Q: The target is a PIG-L deacetylase family protein from Hymenobacter, possibly one domain of it: MRADERRHDVAPQLRQVSGAARLALRETELRLALARLGLNPDHLRPLRLPDGQVPGPDEPAGQAAVARLVEFFQEKQPATVLCPWRRDPHPDHRATSLLVRPALAQLPHPPRLLEYLVWAWERAAPADLPRPGELSSWQLDISSVLAEKQRAIAAHASQLPGSCIDDDPTGFTLAPTMLAHFASPTEVYLEANAGKPAPLT

The starting binder is an antibody Fv: VH: QVQLQESGPGLVKPSETLSLTCSISGVSSDDLLASWIRQSPGKGLEWIGYIYLPFLPRYNPSLKSRLTISVDTSKNQFSLKITSVTAADTAVYYCASPSSETDYGFAYWGQGTPVTVSS VL: EIVLTQSPATLSVSPGGRASLSCRASQSISNKFSWYQQKPGQAPRLVIYGDNKLATDISPRFSGSRSGTDFNLTISRMQSGDFAVYFCQQSRSRLLTFGQGTKLEIK

How does it sit?

A: The structures are computed, and so is every verdict on binding; nothing is measured. Numbering is sequential along each chain, and HC and LC mark the binder's heavy and light chains. The Fv mainly covers the target's stretch from A120 to R131. HC F55 lies against target L117, W121, P130 and L190, while HC Y52, R58 and Y104 hydrogen-bond to target backbone. Each variant is compared with the reference, the best design so far.

Q: Can you tell me whether LC S91V with LC R94E improves or worsens binding?

A: It is predicted to improve it, and this becomes the reference. LC V91 only grazes target A125 to A127, as serine does. LC E94 gives up arginine's hydrogen bond to the target's E122 backbone and its contacts with A124 and A125, but stays against R123. Removing a positive charge beside that arginine may help, though neither mutation is tested alone.

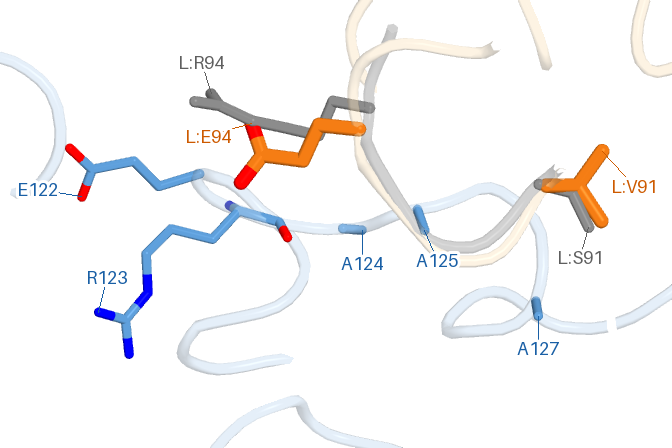
LC R94E and S91V near target E122 to A125 and A127, with old side chains gray, new ones orange and target residues blue. In every panel, a dashed line is a polar contact in that particular model; only those that persist from model to model count as bonds in the text.

Q: How would you characterise the impact of HC F55L with LC L96F?

A: The modelled bound state is greatly destabilised, with no reliable placement. In the reference, HC F55 fills a hydrophobic patch of target L117, W121, L129, P130 and L190, and LC L96 rests on target P126. Leucine may underfill the patch, or phenylalanine may crowd the proline.

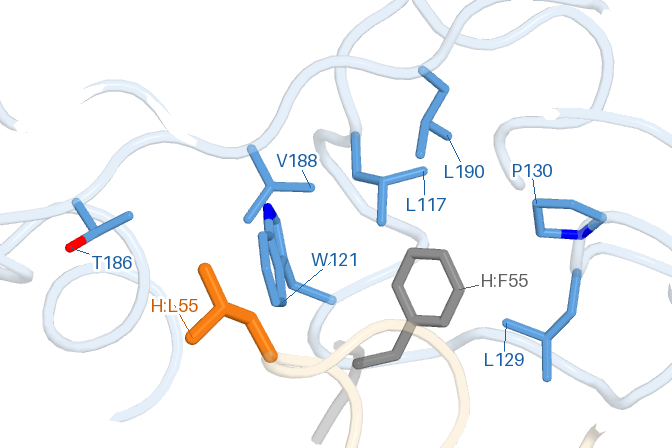
HC F55L with target L117, W121, L129, P130 and L190.

Q: Is binding better after HC Y50N, HC L56A and LC L96I, or not?

A: Not. It's predicted to be far worse, and the docking is uncertain. The original side chains cover target P126, L129 and W121, so shrinking those at HC 50 and 56 plausibly sacrifices nonpolar contact.

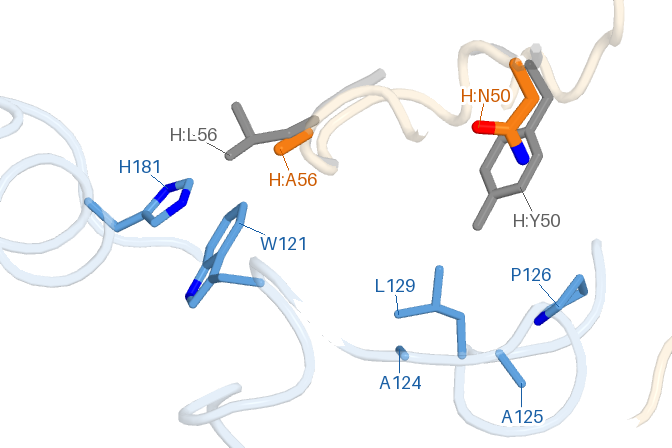
HC Y50N and L56A with target W121, P126 and L129.

Q: Is HC Y52E with HC Y104S an upgrade?

A: No, a large predicted downgrade, without a dependable binding mode. Both tyrosines lie along the target's P126 to R131 segment and hydrogen-bond to its backbone. A charged glutamate and a small serine probably cover it poorly.

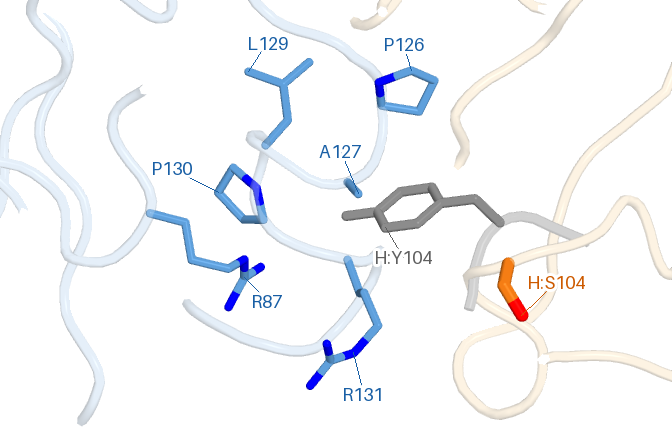
HC Y104S, laid onto the reference's pose, with target P126, A127 and L129 to R131.

Q: Is the variant with HC Y50K, Y52L and Y104W an improvement over the reference?

A: No, it's predicted to be a long step backward, and no clear complex emerges. Lysine brings charge to where HC Y50 meets nonpolar target P126 and L129, and the other replacements remove hydrogen-bonding hydroxyls. The blame can't be divided.

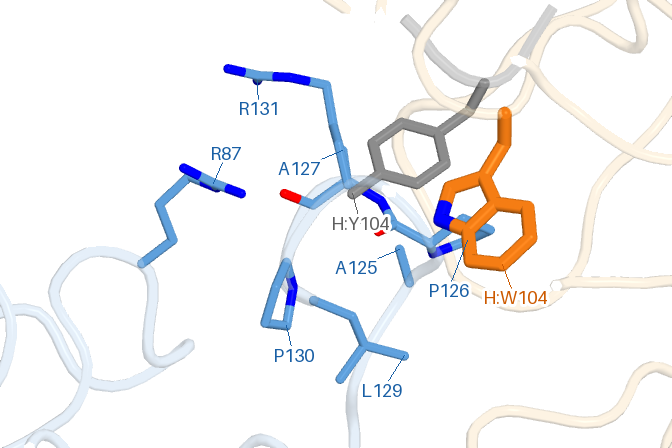
HC Y104W, laid onto the reference's pose, with target P126, A127 and L129 to R131.

Q: Does HC L56H with HC R58D improve or worsen binding?

A: It worsens predicted binding. HC H56 still meets target W121, but HC D58 only brushes target A124, losing arginine's hydrogen bonds to the A120 and W121 backbone. Aspartate is short and cannot donate to backbone carbonyls, a likely explanation.

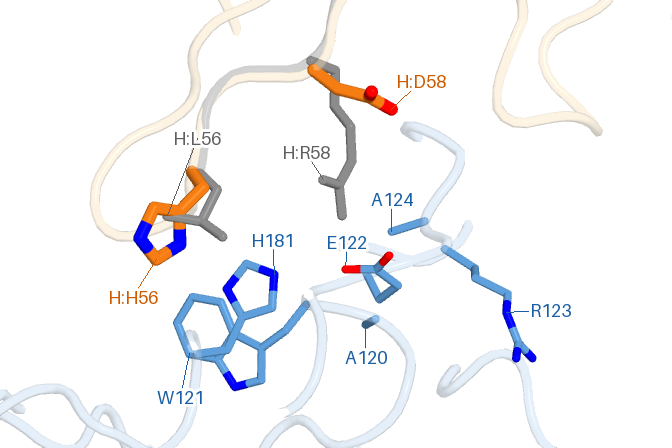
HC R58D and L56H with target A120 to A124.

Q: What do HC Y52L and P54F do to the bound state?

A: It is destabilised in the model. HC L52 stays against target L129 and P130 but loses the backbone hydrogen bond. HC F54 hardly reaches target S137 and Q139 and loses proline's contact with V188. HC F55 also leaves target L129, P130 and L190, suggesting the loop shifts.

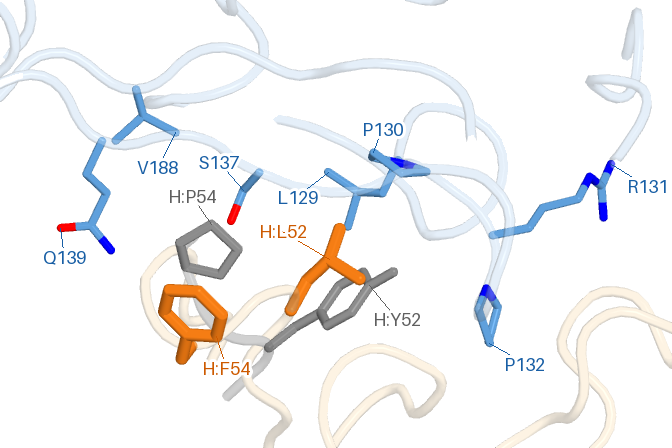
HC Y52L and P54F with target L129, P130, S137, Q139 and V188.

Q: Is binding better after LC S93M, E94W and L96W?

A: No, it's expected to be much worse. LC M93 makes no lasting contact, LC W94 trades target R123 for a faint touch on A125 and P126, and LC W96 stays on target P126. HC R58 loses its backbone hydrogen bonds too, so the added bulk may disturb the neighbouring chain's fit.

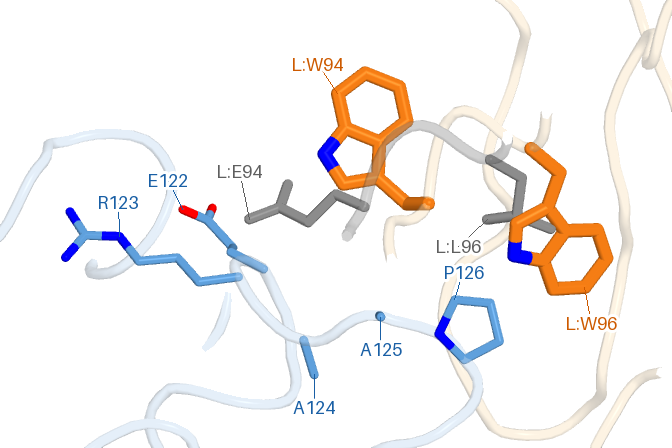
LC E94W and L96W with target E122 to P126.

Q: Are HC Y52L, P98G and S99D an upgrade?

A: Yes, a predicted upgrade, and the new reference. HC L52 meets target L129 and P132, without tyrosine's hydrogen bond. HC L53 gains target P130 and P132, HC F55 exchanges target L117 for V188, and HC P54 leaves target S137 and V188. HC 98 and 99 have no steady target contact before or after, so any effect is presumably indirect, perhaps through loop shape. Y52L also appears in losing variants, so its companions seem to matter.

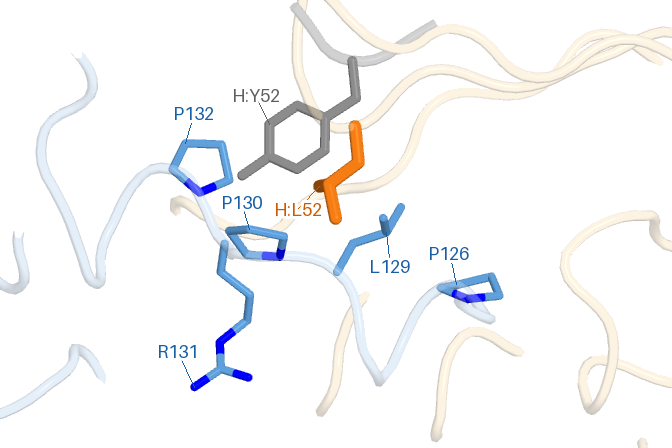
HC Y52L with target P126 and L129 to P132.

Q: Do HC D31Y, HC D103S and LC E94Y improve on the reference?

A: No, binding is predicted to fall sharply, leaving no trustworthy pose. HC D31 lies against target R131 and LC E94 against target E122 and R123, while HC D103 has no steady contact in this reference. Removing acids near those arginines may weaken electrostatic attraction.

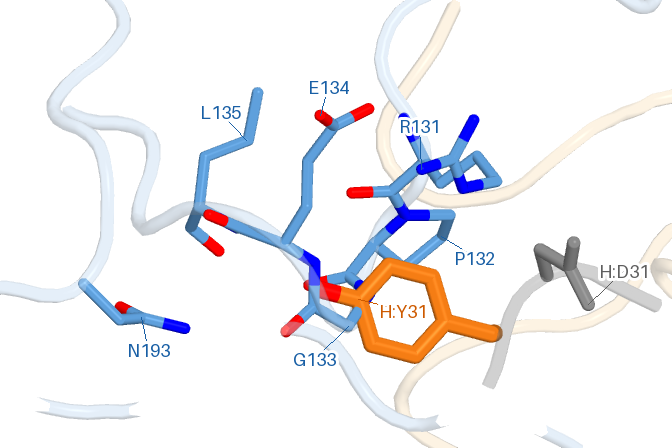
HC D31Y, laid onto the reference's pose, with target R131, P132 and G133.

Q: Do HC L52I, HC S100E and LC L95S improve or worsen binding?

A: They improve predicted binding, and this becomes the reference. HC I52 adds target R131 to its contacts, and HC E100 forms a salt bridge with that arginine, which serine doesn't engage. HC F55 gains target S137, and HC L56 gains target L117 and P130. LC 95 makes no steady contact either way. The credit belongs to the set.

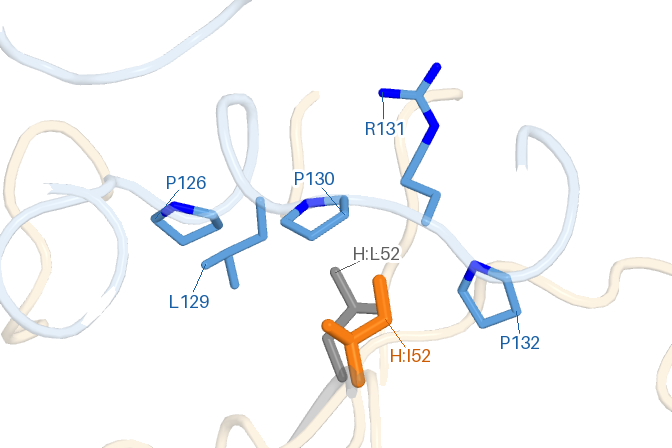
HC L52I with target P126 and L129 to P132.

Q: How do HC I52L and E100D affect the bound state?

A: Its computed stability is about unaltered, so the reference stays. HC L52 touches the same target residues as isoleucine. The shorter HC D100 loses the salt bridge, and the new HC F55 and L56 contacts disappear. The contacts don't explain the tie, which suggests that bridge is dispensable.

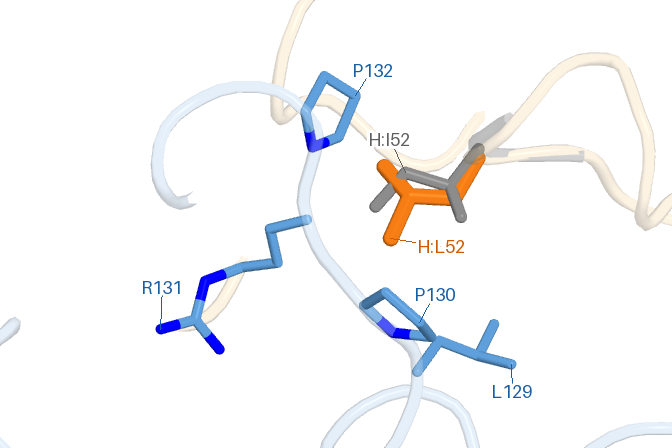
HC I52L with target L129 to P132.

Q: Is binding better after HC R58T, HC E100S and LC L96R?

A: No, the prediction is far worse, with no convincing placement. Threonine is probably too short for HC R58's backbone bonds, serine cannot form the salt bridge, and LC R96 would put charge against target P126.

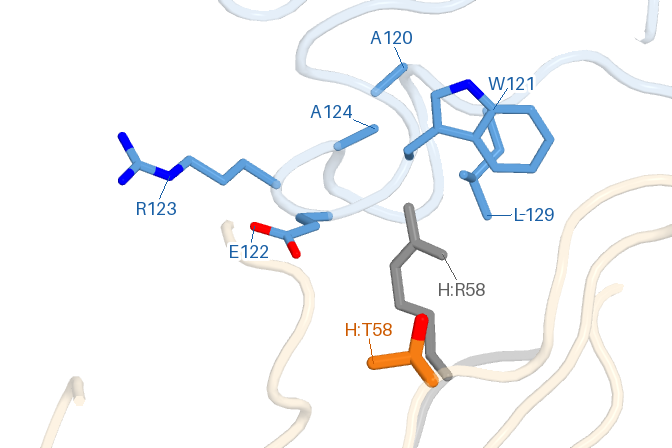
HC R58T, laid onto the reference's pose, with target A120 to A124.

Q: Are HC R58P, HC Y104V and LC V91T an upgrade?

A: No, a steep predicted downgrade, and the pose is unresolved. Proline cannot donate HC R58's hydrogen bonds, and valine would cover less of target P126 and A127 than HC Y104 does. LC V91 has only marginal contact to lose.

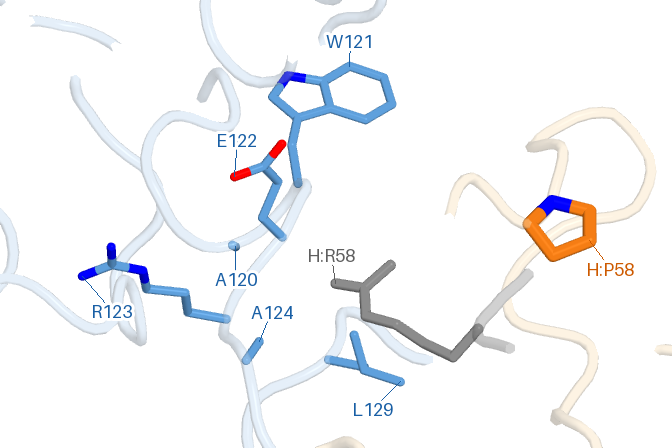
HC R58P, laid onto the reference's pose, with target A120 to A124.

Q: Do HC F55M, R58V and Y104K improve on the reference?

A: No, they're a major step backward in the predictions, again without a credible pose. They remove the ring against target W121, S137 and V188, the donor to the target's A120 and W121 backbone, and the ring over its P126 and A127. Any of these losses could contribute.

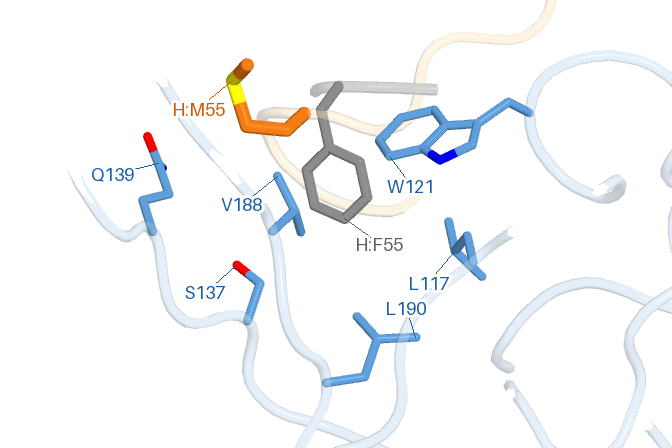
HC F55M with target L117, W121, S137 and V188.

Q: Which design is best overall?

A: The one carrying HC Y52I, P98G, S99D and S100E with LC S91V, R94E and L95S. It has a confidently modelled interface and is predicted to bind far better than the start: VH: QVQLQESGPGLVKPSETLSLTCSISGVSSDDLLASWIRQSPGKGLEWIGYIILPFLPRYNPSLKSRLTISVDTSKNQFSLKITSVTAADTAVYYCASGDEETDYGFAYWGQGTPVTVSS VL: EIVLTQSPATLSVSPGGRASLSCRASQSISNKFSWYQQKPGQAPRLVIYGDNKLATDISPRFSGSRSGTDFNLTISRMQSGDFAVYFCQQVRSESLTFGQGTKLEIK

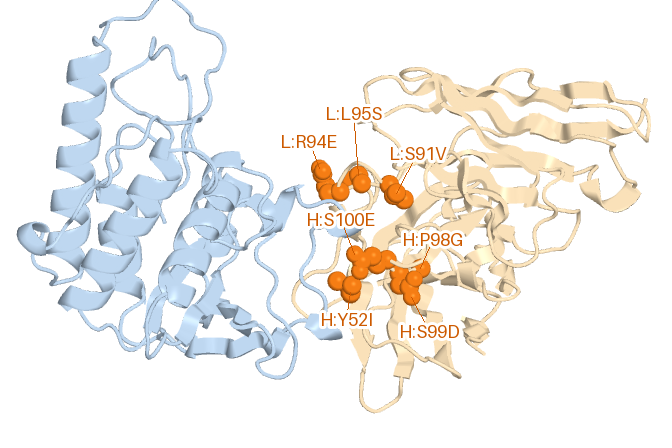
The final complex, with the target pale blue, the binder pale orange and side chains that differ from the start as orange spheres.

Q: What does this target want from a binder?

A: The predictions favor nonpolar cover with polar anchors, though mutations come in groups, so each position's role is inferred. Target P126 suits HC Y50, HC Y104 and LC L96. The surface around target W121 and L129 to P132 suits HC F55, leucines at HC 53 and 56, and isoleucine or leucine at HC 52. HC R58 supplies a long hydrogen-bond donor to the target's A120 and W121 backbone, and every variant replacing it fares worse. Acids are favored near the target's arginines: LC E94 by R123, and HC D31 and E100 by R131, although the salt bridge itself seems optional. Avoid shrinking or charging the nonpolar contacts, and avoid large aromatics at HC 54, LC 94 and LC 96.